The target was a putative globin from the tick Ixodes scapularis, possibly a single domain of the full protein. The binder was a helical miniprotein of 69 residues.

Target sequence: MSWLFGSASADMPSTKTGLTTSDKCAIKDTWTMFRRETRTNALSLFVALFSRYPEYQKMFPNFADVALKDMMQCPSLTAHALTVIYALASIIESIDDENTMVELIKKNIRNHVRRSVTPEHFVNINNLLIEVMQVKLRSRMTASVIVSWKKFFAMHDAVTRQTYDEFRAQSAVERAAGTSNSGV

Starting binder: SSASAEILALVQNDNIDEAAEVFDKLVEEENEDNADDVDQAAFYLFIGALDVGDDDLPEKARPFMRRRR

In silico complex, binder last:
Amino acid sequence: MSWLFGSASADMPSTKTGLTTSDKCAIKDTWTMFRRETRTNALSLFVALFSRYPEYQKMFPNFADVALKDMMQCPSLTAHALTVIYALASIIESIDDENTMVELIKKNIRNHVRRSVTPEHFVNINNLLIEVMQVKLRSRMTASVIVSWKKFFAMHDAVTRQTYDEFRAQSAVERAAGTSNSGV
Amino acid sequence: SSASAEILALVQNDNIDEAAEVFDKLVEEENEDNADDVDQAAFYLFIGALDVGDDDLPEKARPFMRRRR
């Protein structure tokens, strides 16, 4: 076996993301399984999120006061849950084009920076998603697959925090530059 | 294996009532050393109960999930 054909394709972590080819395959395969029941699984995620973090539910006026027993039949919650899962799906579907994938994460985060959403909110949702997949995907969520998802979400967290830092730096520059032009 | 791993296995096999019985015993025996295990077990029971459309078990498990902050 030649290193030109085998060792160059050996499963080395990406310098950009830390993901190996094996990680990407595990993520795509289990994501495909999760997507078989997208509506139910997205709802399970958000119902669990609001049960563990009740204060997060209050951030959404349209379903802030919906009781647990009614959440699974709440159309506005369902629509929000699906929107979040479809945004994540677009990121995962680009996993083999890491430059595009990272830009998709940044774009999604820029849409959230002004809504009182923090990087910690994303970490909490992403951790719960792994736990939901452990229940829903059964034996497919092996220890190594869980590690692959944790690596993916660690990369996601790094990009998220970088994007927040860039937003804060840009806002500070704009405030300093715009203080003489501020209309009162 | 932990009690939360036992509950996960029961839930994954649709044995929700057995998972609830194991959870009840775990809660009765809860202490500072197993509080993380109780939280995790509650989460697995919660998701499994939602899956089967149980009306009562999600509310039973819910208080124990919040304790992880």
């Amino acid at each position: 076996m030649s290193w030109l054909f085998g060792s160059a394709s050996a499963d080395m972590p990406s310098t950009k993301t830390g993901l190996t080819t094996s990680d990407k395959c595990a993520i795509k395969d289990t994501w495909t399984m999760f997507r078989r029941e997208t509506r139910t699984n997205a709802l399970s995620l958000f119902v669990a999120l609001f049960s563990r973090y009740p204060e997060y539910q209050k951030m959404f006026p349209n379903f802030a006061d919906v009781a647990l027993k009614d959440m699974m039949q709440c159309p506005s919650l369902t629509a929000h849950a699906l929107t979040v899962i479809y945004a994540l799906a677009s990121i995962i579907e680009s996993i083999d084009d890491e430059n595009t994938m990272v830009e998709l994460i940044k774009k999604n985060i820029r849409n959230h920076v002004r809504r009182s959403v923090t990087p910690e909110h994303f970490v909490n949702i992403n951790n719960l998603l792994i736990e939901v997949m452990q229940v829903k995907l059964r034996s497919r969520m092996t220890a190594s697959v869980i590690v692959s998802w944790k690596k993916f979400f660690a990369m996601h967290d790094a990009v998220t925090r970088q994007t927040y830092d860039e937003f804060r730096a840009q806002s500070a520059v704009e405030r300093a530059a715009g203080t003489s032009n501020s209309g009162v | 294996s932990s009690a939360s791993a036992e509950i996960l296995a029961l839930v994954q096999n649709d044995n929700i009532d057995e998972a609830a019985e194991v959870f009840d015993k775990l809660v009765e025996e809860e202490n500072e050393d197993n509080a993380d295990d109780v939280d995790q077990a509650a989460f697995y029971l919660f998701i499994g109960a939602l899956d089967v459309g149980d009306d009562d078990l999600p509310e039973k498990a819910r208080p124990f999930m919040r304790r992880r902050r």

The site on the target was largely helical, with nonpolar Val47, Ala48, Leu68, Val132 and Val135 bordered by polar Ser51, Arg52, Glu131, Lys136 and Arg138. All structures and outcomes reflect a model's prediction of the interface, and none was measured in the laboratory. Each candidate was made from the incumbent, the best design so far, and compared with it.

The first candidate carried Leu50Pro in binder helix 3, where the leucine had packed on target Val47. With this mutation, the binder was predicted to interact far more weakly than the incumbent, and no reliable bound arrangement emerged. Proline lacks a backbone amide hydrogen and probably disrupted a helix that supplied much of the interface.

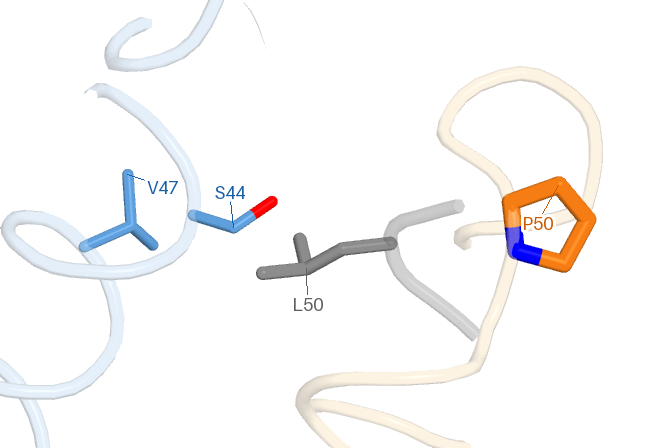
Leu50Pro, laid onto the earlier design's pose near target Ser44 and Val47, with the old side chain gray, the new one orange and target residues blue. Dashes in these pictures mark polar contacts in a single prediction; the discussion ignores those that don't recur across predictions.

Gln12Phe, in helix 1, replaced a residue that hydrogen-bonded to the backbone of target Gln134 and both bonded to and packed on target Arg138. The variant was predicted to bind worse. Phenylalanine kept only the packing, and the salt bridge from binder Asp14 to target Arg138 also disappeared, suggesting that this edge needed hydrogen bonds more than nonpolar bulk.

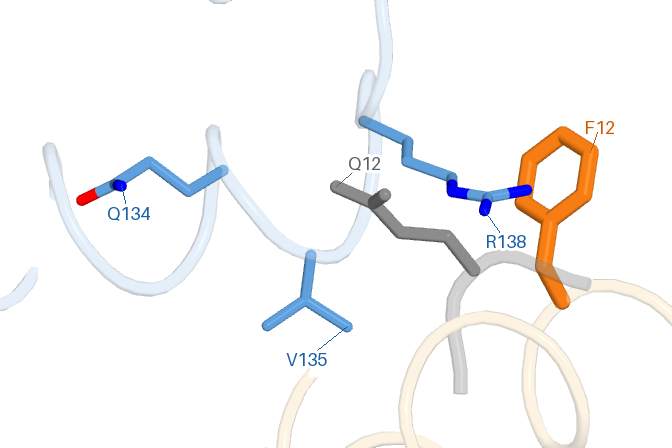
Gln12Phe beside target Gln134, Val135 and Arg138.

Arg62Ser, in helix 4, shortened a side chain that hydrogen-bonded to target Ser51 and packed on it and on target Leu68. Swapped into the incumbent, the change boosted predicted binding and was carried forward. Serine only grazed those residues, but binder Met65 now packed on target Ala48, and binder Arg69 reached target Arg52 and Tyr53. Removing the long arginine may have let the binder's tail settle closer.

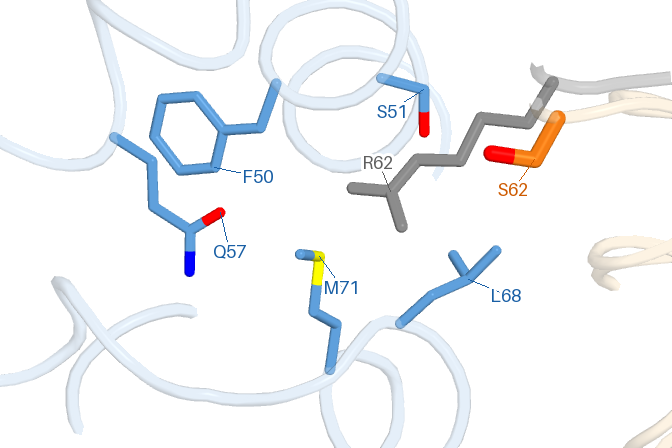
Arg62Ser with target Ser51 and Leu68.

Gln12Met+Phe46Met altered both the glutamine bonded to target Gln134 and a helix 3 ring that lay against target Val47, Ala48, Ser51 and Leu68. The computed outcome was a loss of binding. Met12 packed on target Val135 and Arg138 without hydrogen bonding, while Met46 made only glancing contact. Either the missing bond or the missing ring could have been responsible.

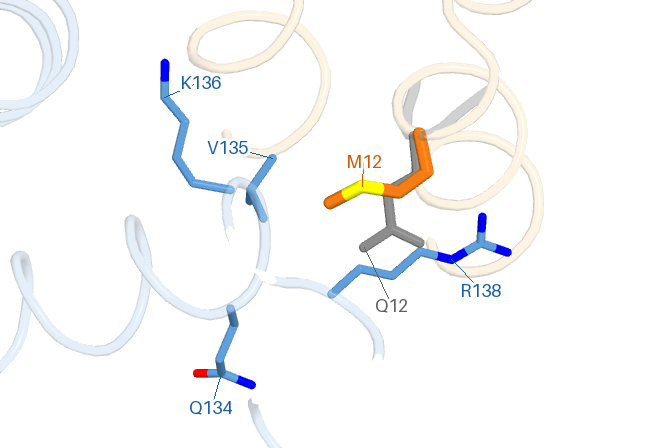
Gln12Met near target Gln134, Val135 and Arg138.

Arg68Trp removed a positive charge in the binder's tail that sat close to the like charge of target Arg52. The mutation was predicted to render the binder far less potent at binding. Tryptophan found no stable contact, and binder Phe43, Met65 and Arg69 lost contacts with target Val132, Ala48 and the Arg52 backbone, respectively. The bulky ring may have unsettled the tail, outweighing any relief of repulsion.

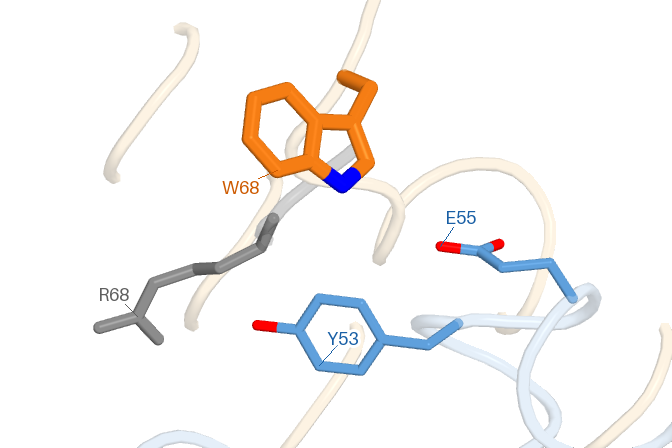
Arg68Trp near target Tyr53 and Glu55, with the old binder laid onto the new pose.

Arg69Lys changed the binder's terminal residue, which hydrogen-bonded to the backbone of target Arg52, packed on target Tyr53 and formed a salt bridge with target Glu55. Carrying it, the binder formed a modelled interaction that about matched the incumbent's, and the mutation was not kept. Lysine preserved the packing and the salt bridge, so the hydrogen bond appeared dispensable.

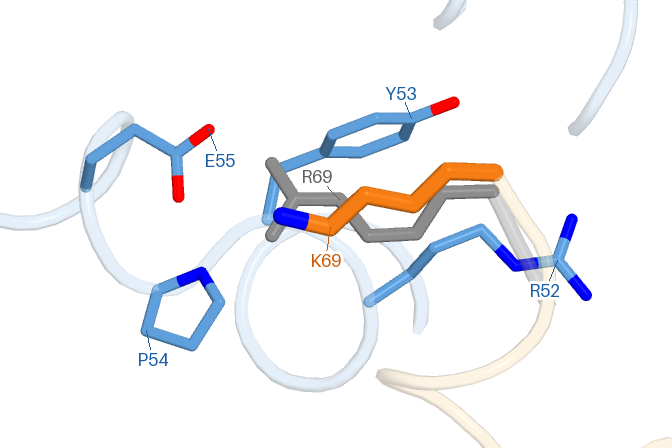
Arg69Lys with target Arg52, Tyr53 and Glu55.

Phe43Thr, in helix 3, removed a ring that packed on target Leu128, Glu131 and Val132. The variant was predicted to bind better and became the incumbent. Threonine hydrogen-bonded to target Arg52 and still packed on Glu131. Binder Ile47 gained packing on target Glu131 and Val132, and binder Ser62 bonded to target Ser51. A small hydroxyl side chain probably suited the charged neighbors and let the helix seat more closely.

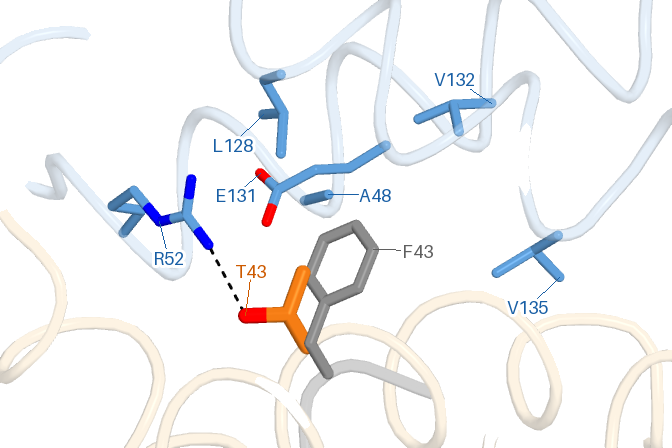
Phe43Thr among target Arg52, Leu128, Glu131 and Val132.

Leu50Met exchanged a binder leucine that now rested on target Ser44 and Val47. Introduced into the incumbent, it impaired predicted binding. Methionine touched the same residues, but binder Ile47 lost target Glu131 and binder Ser62 lost its hydrogen bond, while contacts appeared elsewhere. The contacts gave no clear explanation, although branched leucine may have fitted better than a flexible chain.

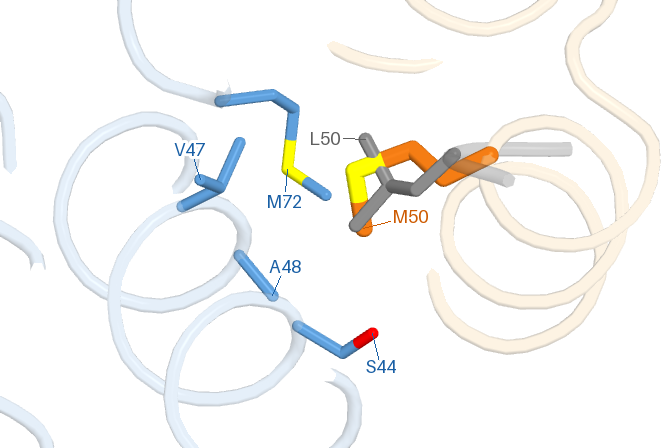
Leu50Met against target Ser44 and Val47.

Phe46Leu+Pro58Gln replaced the ring spanning target Val47, Ala48, Ser51 and Leu68, along with a helix 4 proline that only brushed Leu68. The result was a predicted loss of binding. Leu46 reached only target Val47, and Gln58 remained as peripheral as the proline. The shrunken contact at position 46 was the likelier cause, though the mutations were not tested separately.

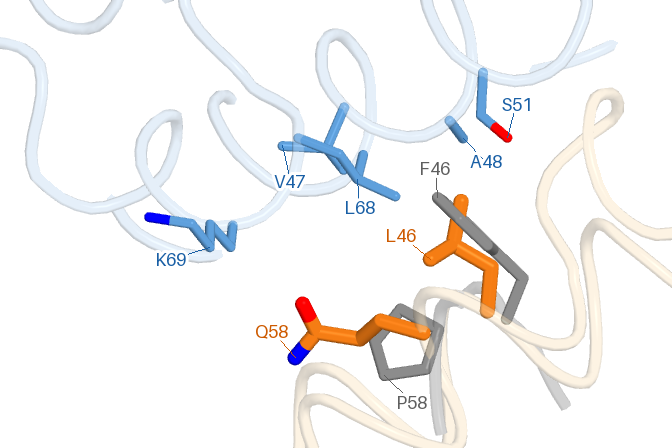
Phe46Leu+Pro58Gln with target Val47, Ala48, Ser51 and Leu68.

Asp24Ser+Ile47Val combined a helix 2 position that had no lasting target contact with a helix 3 isoleucine packed on target Glu131, Val132 and Val135. The pair was predicted to leave the binder far less potent at binding. Ser24 stayed off the interface, Val47 of the binder kept only the target valines, and binder Phe46 and Glu59 lost target Leu68. The shorter side chain may have shifted the helix, but an effect of Asp24Ser on the fold could not be excluded.

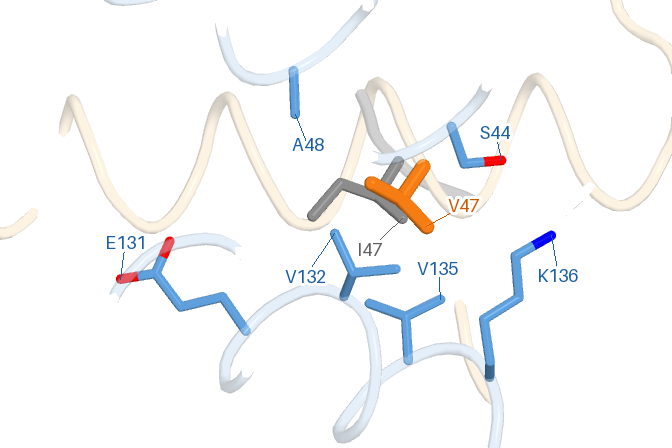
Ile47Val facing target Glu131, Val132 and Val135.

Arg69Leu neutralized the terminal side chain, which packed on target Arg52 and Tyr53 and paired with target Glu55. Carrying it, the binder formed a weaker modelled interaction than the incumbent. Leucine retained only Tyr53. Because lysine had been tolerated, the lost positive charge was the probable reason.

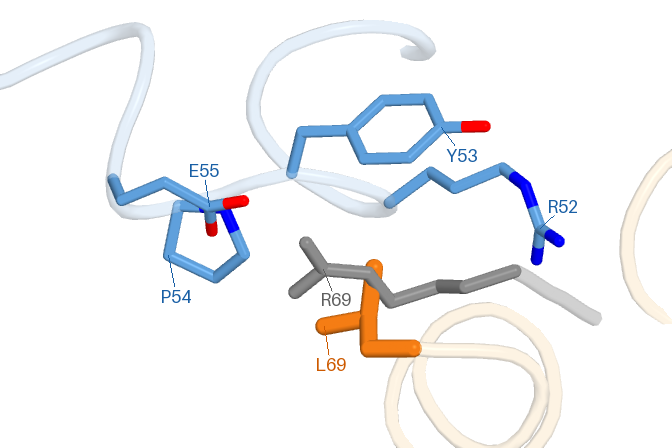
Arg69Leu near target Arg52, Tyr53 and Glu55.

Gln12Arg revisited the binder glutamine that hydrogen-bonded to target Gln134 and Arg138. The variant was predicted to bind about as well, and the incumbent stood. Arginine kept these bonds and added one to the backbone of target Arg138. Unlike phenylalanine or methionine, its side chain could donate hydrogen bonds, which probably explained the tolerance.

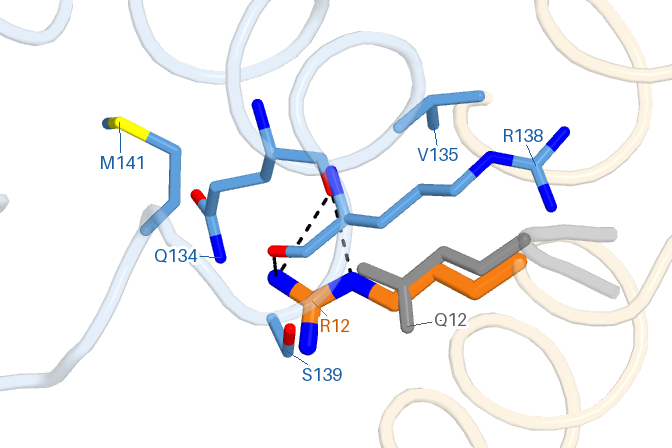
Gln12Arg beside target Gln134 and Arg138.

Asp55Ser+Glu59Trp changed a loop aspartate that packed on target Lys69 and a helix 4 glutamate that packed on target Leu68. Placed in the incumbent, the pair impaired predicted binding. Trp59 covered both target residues, but Ser55 lost contact and binder Ser62 no longer bonded to target Ser51. The added bulk apparently failed to offset these losses, and neither mutation could be singled out.

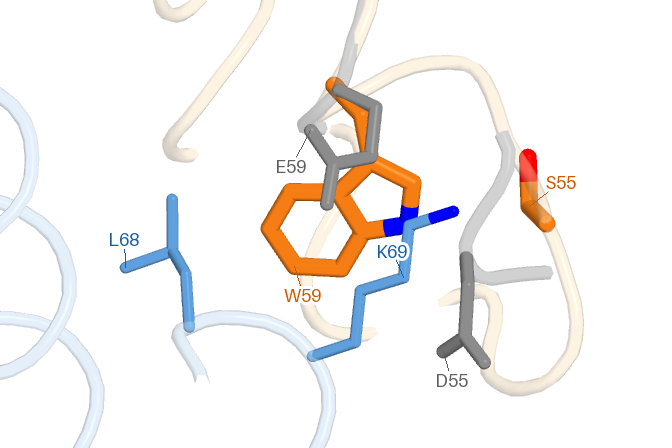
Asp55Ser+Glu59Trp with target Leu68 and Lys69.

Asp55Met+Arg67Pro changed the same aspartate on target Lys69, together with a tail arginine that had no settled contact. The computed outcome was a gain in binding, and both mutations were carried forward. Met55 packed on target Lys69 and Met72, Pro67 packed on target Tyr53, and the backbone of binder Arg68 bonded to that tyrosine. Binder Gln40 also bonded to target Glu131. Longer nonpolar reach, a stiffer tail or both may have helped.

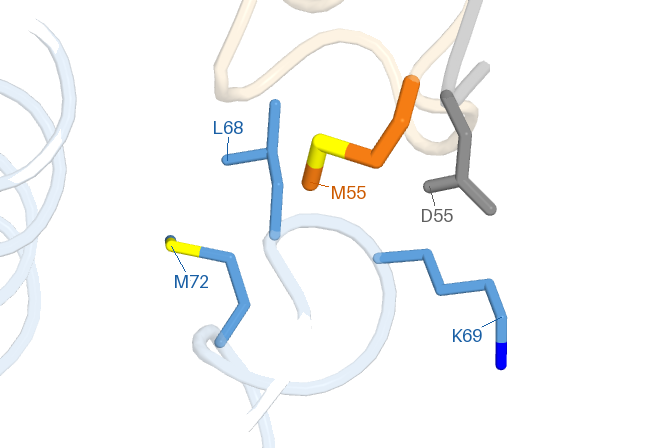
Asp55Met with target Leu68, Lys69 and Met72.

Gln12Arg+Pro58Ala replaced the glutamine bonded to the backbones of target Gln134 and Arg138, and the proline at the fringe of target Leu68. The pair was predicted to leave the binder about equally potent at binding and was not adopted. Arg12 reproduced the glutamine's bonds and Ala58 scarcely met Leu68, consistent with little change at either position.

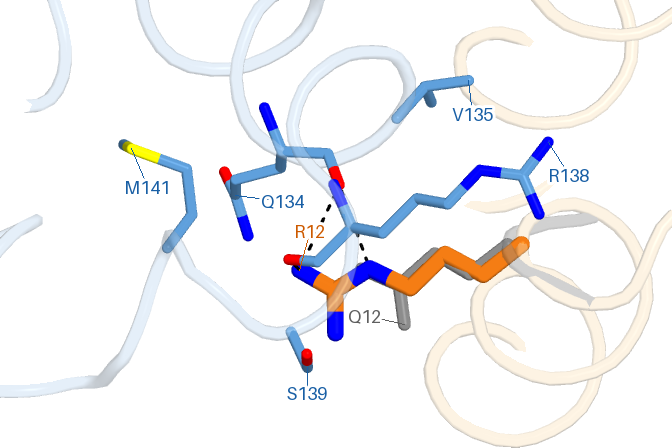
Gln12Arg near target Gln134, Val135 and Arg138.

Phe46Gln put a polar amide in place of the ring on target Val47, Ala48, Ser51 and Leu68. Carrying it, the binder was predicted to interact far more weakly than the incumbent. Glutamine packed on target Val47 and hydrogen-bonded to Ser51, but left Ala48 and Leu68, and binder Thr43, Ile47 and Leu50 also lost packing. In line with the methionine and leucine candidates, this patch seemed to need a broad nonpolar ring.

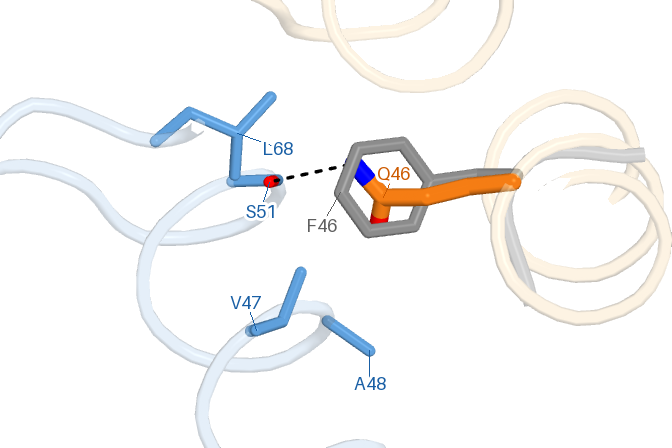
Phe46Gln with target Val47, Ala48, Ser51 and Leu68.

The best design overall carried Phe43Thr+Asp55Met+Arg62Ser+Arg67Pro. It was predicted to bind far better than the starting binder, with a confidently modelled interface.

Final binder: SSASAEILALVQNDNIDEAAEVFDKLVEEENEDNADDVDQAATYLFIGALDVGDMDLPEKASPFMRPRR

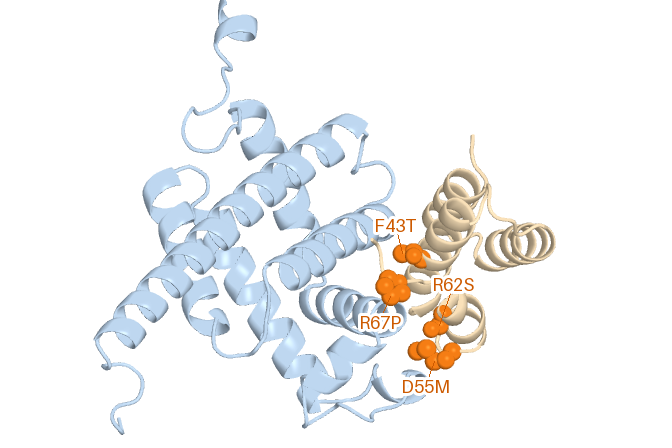
The final complex, with the target pale blue, the binder pale orange and the side chains that differ from the start as orange spheres.

The predictions favored a nonpolar core on an intact binder helix 3: an aromatic Phe46 over target Val47, Ala48, Ser51 and Leu68, a branched Leu50 on target Ser44 and Val47, and probably the full length of Ile47 on target Glu131, Val132 and Val135. Binder Leu8 and Tyr44 added packing on target Val135. Around this core, small hydroxyl side chains were preferred at binder positions 43 and 62, bonding to target Arg52 and Ser51. Position 12 suited glutamine or arginine, which could donate hydrogen bonds to the target backbone at Gln134 and Arg138, while binder Asp14 and Asp51 paired with target Arg138 and Lys136.

At the periphery, the predictions favored binder Met55 and Pro67, tested only together, against target Lys69, Met72 and Tyr53. They also favored keeping binder Arg68, which finally paired with target Glu131, and a positive charge at binder position 69, although that residue was not among the final contacts. They argued against proline or methionine at binder position 50, smaller or polar residues at 46, nonpolar residues at 12 or 69, and tryptophan at 68.